Designing a nanobody against ladybird EIF1AD

The target was the probable RNA-binding protein EIF1AD from Coccinella septempunctata, possibly a single domain of it: MKEVYDYSPPAENQQIVKITASKGNNLHEIETADKTRFLVSMPMKYRNYMWVKRGSFVIIQPIQEGVKIKGEIVRVLISQHIKYFKEVKIWPDAFYDKQELEETDDDNDDDPNEY

The starting binder was this nanobody (VHH): DVQLVESGGGLVQPGGSLRLSCAASGFTSNVRQEGWFRQAPGKEREFIGAITWKGGKKFYAVSVKGRFTISRDNSKNTLYLQMNSLRPEDTAVYYCAAFGVPSSGAGQLIYYWGQGTLVTVSS

Numbering is sequential along each chain and follows no antibody scheme. The binding effects and structures described here are predictions from a model, and none was measured.

The site had two main parts. Along the target's early loop, binder F47 and F99 met target P9, binder Y111 lay against target P10 to E12, and binder W113 hydrogen-bonded to target E12. Around the end of a target helix, binder Q33 and T52 met target V88, binder R32 met target K89, and binder L109 met target I90. Binder F59 bridged the two parts, touching target Y7 and Y84. Each variant was made from the best design so far, called the working design, and compared with it. All mutations were in the binder.

1. Swapping in Y111G, in CDR3, left a far weaker predicted binder. The tyrosine had covered target P10, A11 and E12 and hydrogen-bonded to the P10 backbone. With glycine, the nanobody could not be placed reliably, suggesting that the broad aromatic side chain was an anchor. Y111 stayed.

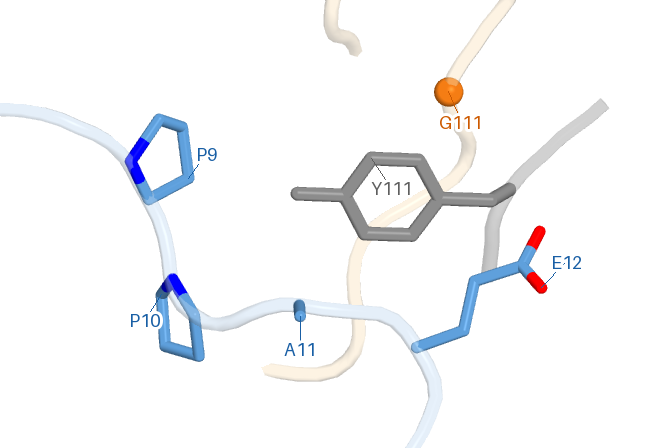
Y111G beside target P9 to E12, with the old side chain in gray, the new residue in orange and the target in blue. The close-ups each come from a single predicted structure, whose polar contacts are dashed; some don't hold up in repeat predictions, and the text doesn't count them.

2. As I read the predictions, R32K in CDR1 with Q108L in CDR3 was a large loss for binding. The original residues had rested on target K89 and Q15, respectively, and the variant had no dependable pose. Lysine preserved the charge while leucine removed a polar amide, making Q108L the likelier cause, though neither was tested alone. The pair was dropped.

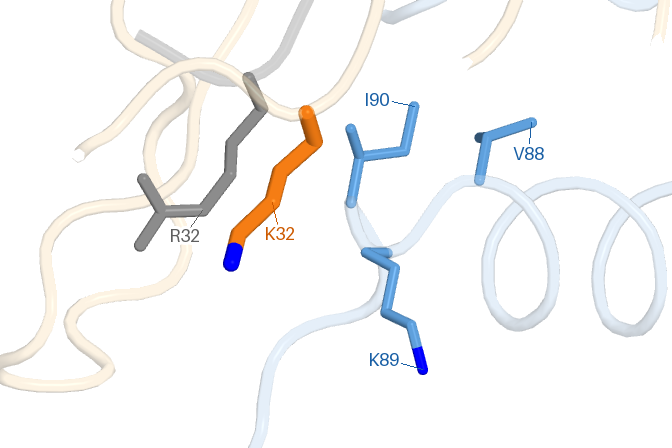
R32K beside target V88, K89 and I90.

3. With R32G included, the binder was predicted to underperform the working design. Contact with target K89 disappeared and the pose shifted. The long arginine side chain may have steadied CDR1 against the target in a way that flexible glycine could not, and it was retained.

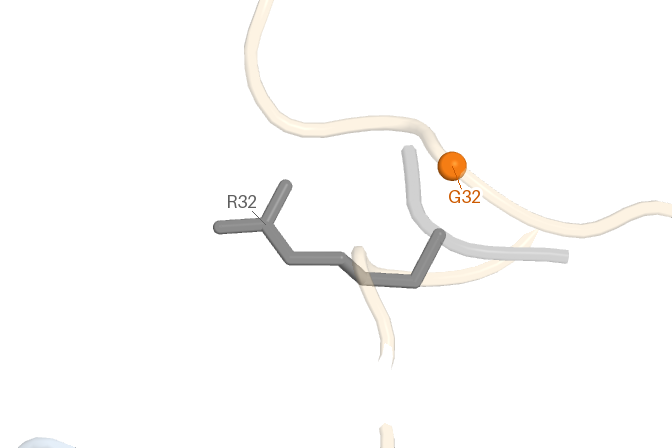
R32G, with the old binder laid onto the new pose and no target residue near enough to draw.

4. When R32L was modeled, the complex was destabilized. Leucine still lay against target K89, and binder Q108 gained a hydrogen bond to the target E12 backbone, but binder F59 lost target Y7. A nonpolar contact at position 32 was apparently not enough to replace arginine, so the mutation was dropped.

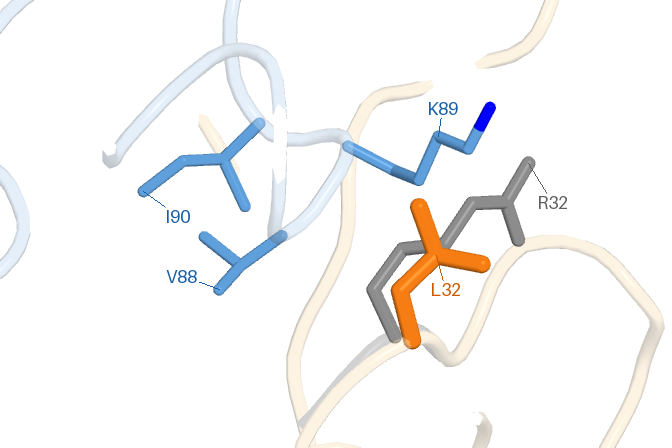
R32L beside target V88, K89 and I90.

5. Introducing K57L in CDR2 and L109I in CDR3 gave a weaker predicted binder. K57 had made no lasting contact, and leucine only grazed target E87 and V88. Isoleucine at 109 kept target I90 and added target P10. These contacts did not explain the loss, and neither mutation was kept.

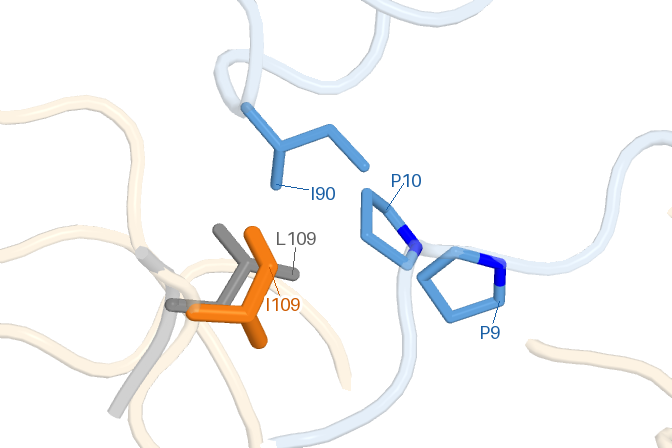
L109I beside target P9, P10 and I90.

6. To my eye, V101L in CDR3 was a predicted gain for binding. Valine had scarcely reached target K89 and I90, whereas leucine settled against target I90 and W91. Its extra carbon probably supplied the reach needed to cover this hydrophobic patch. Binder Q108 also gained a hydrogen bond to the target E12 backbone. This variant became the working design.

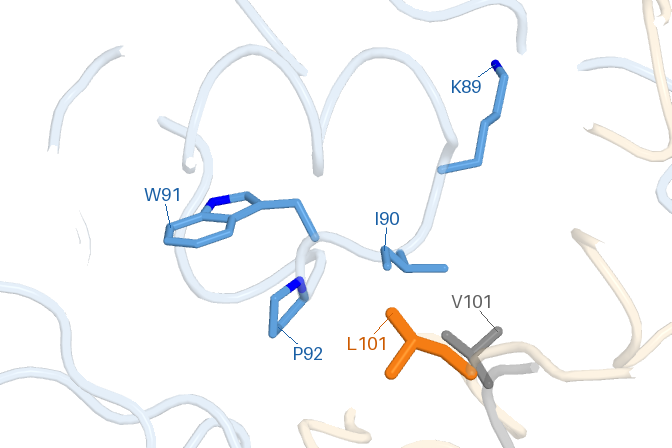
V101L beside target K89, I90, W91 and P92.

7. With Q33N in CDR1, the binder was expected to track the working design closely. The shorter amide exchanged packing against target V88 for a hydrogen bond to its backbone. Binder F59 and F99 picked up target V88 and I90, respectively, while binder Q108 lost target Q15. The changes seemed to cancel, and Q33 stayed.

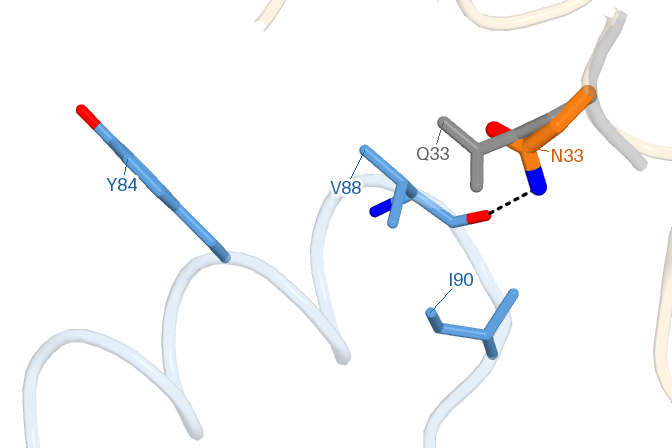
Q33N beside target Y84, V88 and I90.

8. When Q108Y was modeled, the stability of the complex was essentially unaffected. Glutamine had touched target Q15 and hydrogen-bonded to the target E12 backbone. Tyrosine spread over target N13, Q14 and Q15 and bonded to Q15 instead. This polar edge apparently accepted either hydrogen-bonding side chain, with no reward for a broader footprint. Q108 was retained.

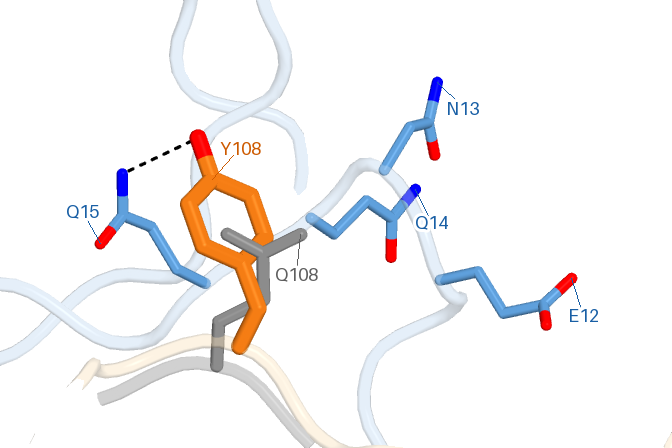
Q108Y beside target E12, N13, Q14 and Q15.

9. Swapping in F27Y, in CDR1, left predicted binding about as good as before. Neither ring held a consistent contact, so the added hydroxyl presumably had little to offer the target. Binder Q33 regained a hydrogen bond to target Y84, seen in the starting design, without evident benefit. F27 stayed.

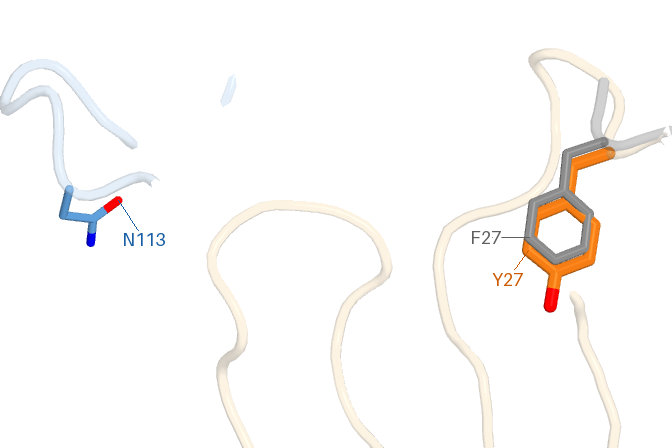
F27Y with target N113.

10. On my reading, L101E with G107A, both in CDR3, was a large predicted loss. The nanobody took a different pose, with position 101 no longer on target I90 and W91. Binder residue 107 switched its backbone hydrogen bond from target I16 to target L77. A charge on a hydrophobic patch or a methyl group at a close backbone pairing could each have been responsible. Both were discarded.

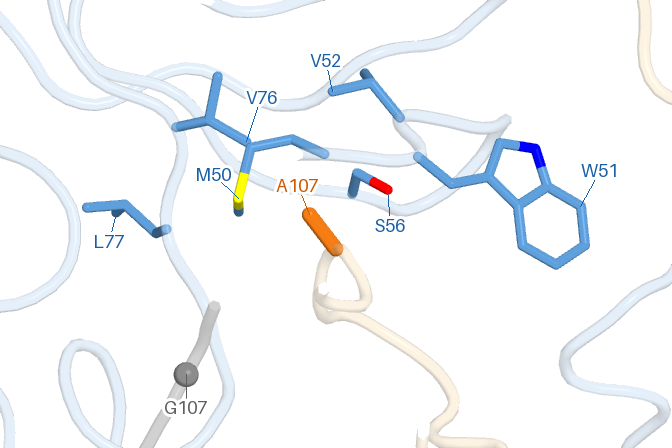
G107A near target M50, W51, V52 and L77, with the old binder laid onto the new pose.

11. With T52A and K54S in CDR2, the binder was predicted to outbind the working design. Alanine kept the contact with target V88, while serine gave up a salt bridge to target D107 and merely brushed target K89. The pose shifted: binder K57 met target Y84, and binder F59 left Y84 for target D6 and S8. Smaller side chains may have let CDR2 settle more favorably, though their contributions were not separated. Both were carried forward.

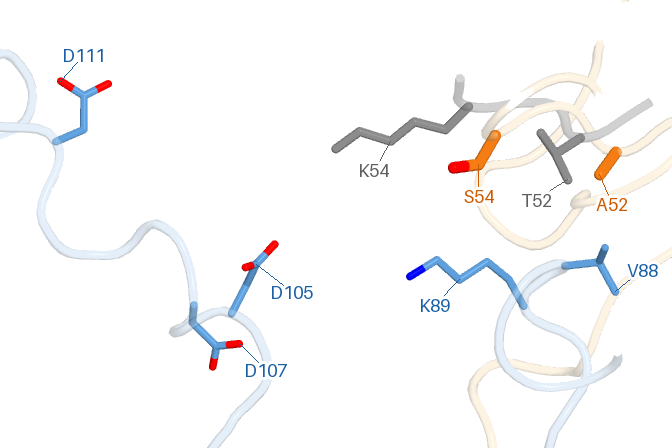
T52A and K54S with target V88, K89, D105, D107 and D111.

12. When R32W and Q33L were modeled together, the complex was destabilized. Tryptophan only skimmed target V88 and K89, where arginine had rested against K89, while leucine preserved glutamine's contact with V88. Binder A52 lost target V88, and binder F59 returned from target D6 and S8 to Y84. The altered CDR1 may have undone the new seating of CDR2. Neither mutation was kept.

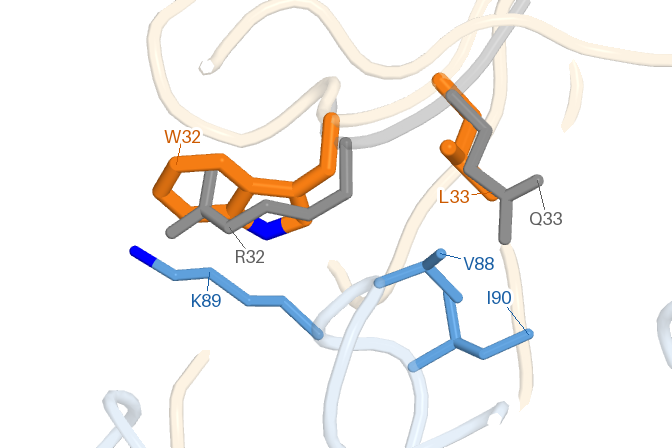
R32W and Q33L beside target V88, K89 and I90.

13. Putting in R32P and K57Y made a weaker predicted binder. Proline lost target K89. Tyrosine lay against target Y84 and E87 but, being uncharged, could not keep the salt bridge that binder K57 now made with E87. Binder A52 again lost target V88, and binder F59 moved back to target Y84. Either mutation could have been costly, and both were dropped.

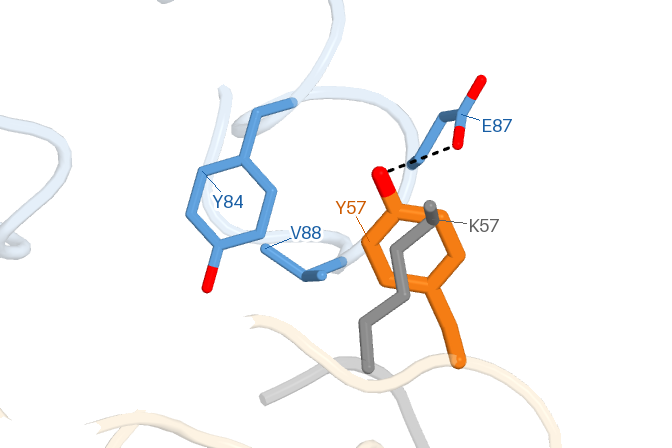
K57Y beside target Y84, E87 and V88.

14. I read A106S in CDR3 as a non-event for predicted binding. Alanine had grazed target A33, and serine grazed both A33 and D34. At this fringe of the interface the hydroxyl formed no hydrogen bond with the target, which may be why it mattered so little. A106 stayed.

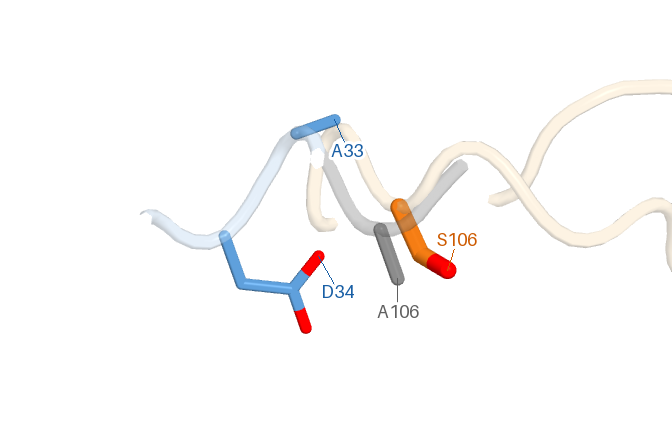
A106S beside target A33 and D34.

15. Carrying R32H and L109Y, the binder was predicted to fall far short of the working design. Histidine kept target K89 and tyrosine kept target P10 and I90, and they added hydrogen bonds to the K89 and I90 backbones. Binder Q33 also bonded to target Y84. However, binder F59 lost target D6 and S8, and binder Q108 lost its bond to target E12. Fitting the new rings perhaps cost more elsewhere than the added bonds repaid. The pair was rejected.

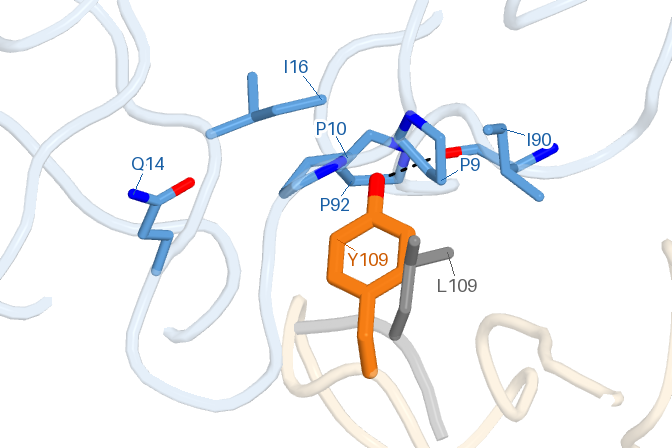
L109Y among target P9, P10, Q14, I16, I90 and P92.

16. When R32K and G105H were modeled, the complex was stabilized. Lysine preserved arginine's contact with target K89. In CDR3, glycine had hardly reached target A33, whereas histidine lay against target D34 and formed a backbone-to-backbone hydrogen bond with it. Binder S104 gained target D93, and binder G107 paired its backbone with target I16. The new contacts pointed to a better-seated CDR3, although G105H was not tested alone. Both mutations entered the working design.

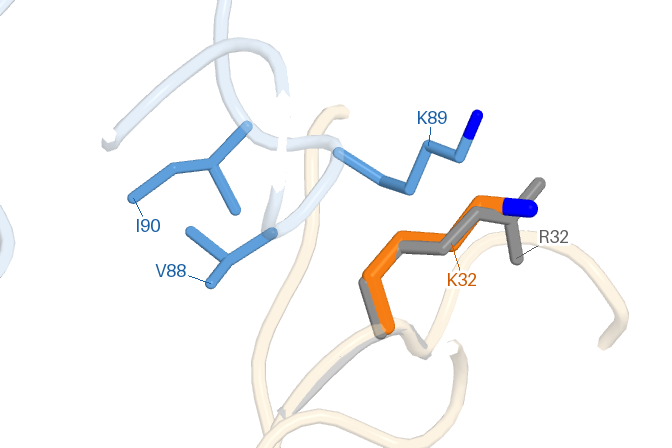
R32K beside target V88, K89 and I90.

17. Swapping in G107W left a far weaker predicted binder. Tryptophan touched target Q15, A33 and D34 and hydrogen-bonded to D34, but the backbone pairing with target I16 was gone. Binder F59 also lost target D6 and S8. Glycine probably allowed a close approach to the target strand that a side chain obstructed, and it was retained.

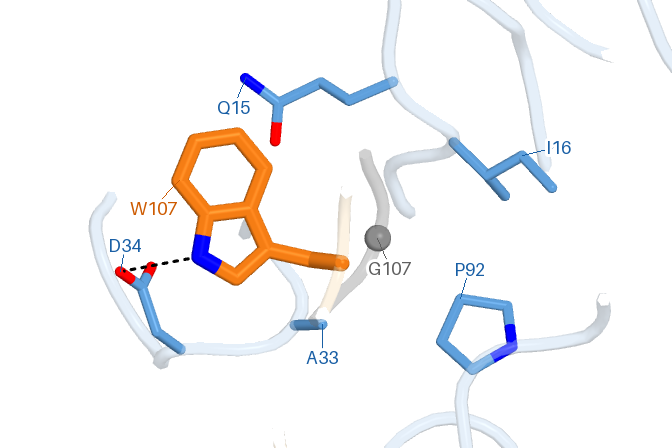
G107W among target Q15, I16, A33, D34 and P92.

18. In my view, Q33N, tried again in the newer working design, was a predicted loss for binding. Glutamine now touched target V88 and I90, and asparagine traded these contacts for a hydrogen bond to the V88 backbone. Binder K57 lost its packing against target E87, and binder F59 lost target D6 and S8. A once neutral mutation had become costly, probably because its surroundings had changed. Q33 stayed.

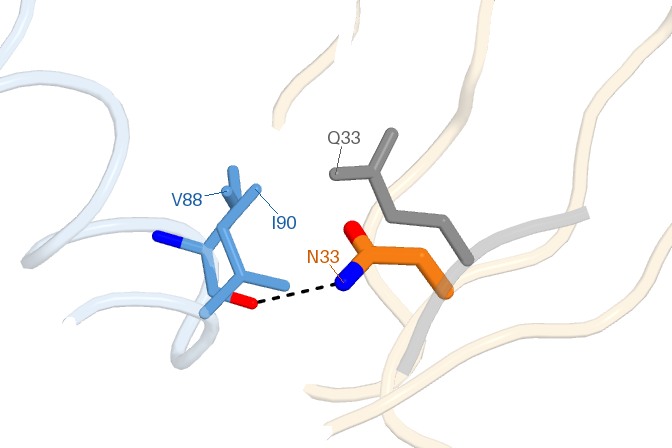
Q33N beside target V88 and I90.

19. With K32W and K57A included, the binder was expected to underperform the working design by a wide margin. Tryptophan lost target K89. Alanine gave up the salt bridge to target E87 and only brushed target Y84 and V88. Binder S54 also lost target K89, and binder F59 lost target D6 and S8. Removing either lysine could have contributed, and both were retained.

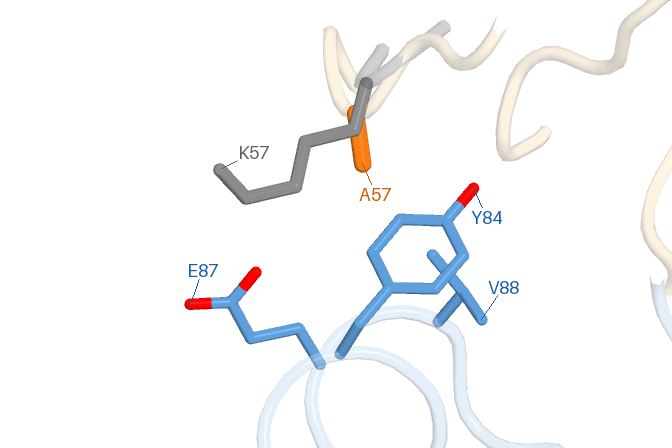
K57A beside target Y84, E87 and V88.

The best design was variant 16, carrying R32K, T52A, K54S, V101L and G105H: DVQLVESGGGLVQPGGSLRLSCAASGFTSNVKQEGWFRQAPGKEREFIGAIAWSGGKKFYAVSVKGRFTISRDNSKNTLYLQMNSLRPEDTAVYYCAAFGLPSSHAGQLIYYWGQGTLVTVSS

It was predicted to bind far better than the starting nanobody, and its interface was modeled with confidence.

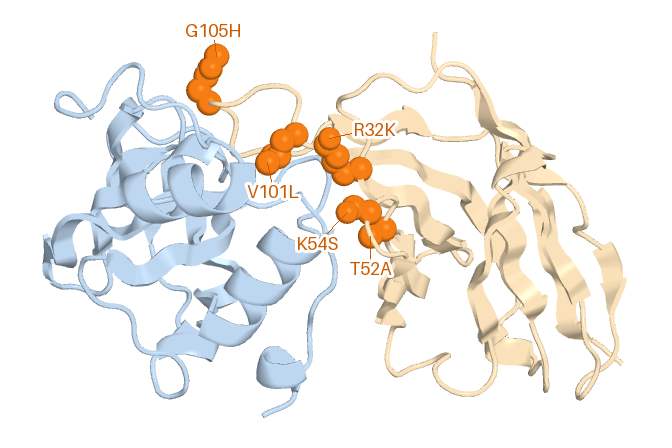
The final complex, with the target in pale blue, the binder in pale orange and side chains that differ from the start as orange spheres.

The predictions favored a CDR3 that combined hydrophobic packing with backbone pairing. Leucine at binder 101 covered target I90, W91 and P92, and was the only gain traced to a single mutation. Leucine at binder 109 joined target P10 and I90, tyrosine at 111 held the target's early loop, and glycine at 107 paired with target I16. Binder H105 met target D34, while position 108 accepted glutamine or tyrosine. Aromatic binder residues F47, F59, F99 and W113 lined target D6 to E12.

Near the target helix, the predictions favored a long, flexible basic residue at binder 32, glutamine at 33, small side chains at 52 and 54 together, and lysine at 57 facing target E87. They argued against stripping the ring from binder 111 or adding bulk at 107 and, less certainly because the mutations came in pairs, against an acid at 101 or rings at 32 and 109. Once binder F59 had reached target D6 and S8, every variant that lost those contacts was predicted to bind worse, even when it made new hydrogen bonds.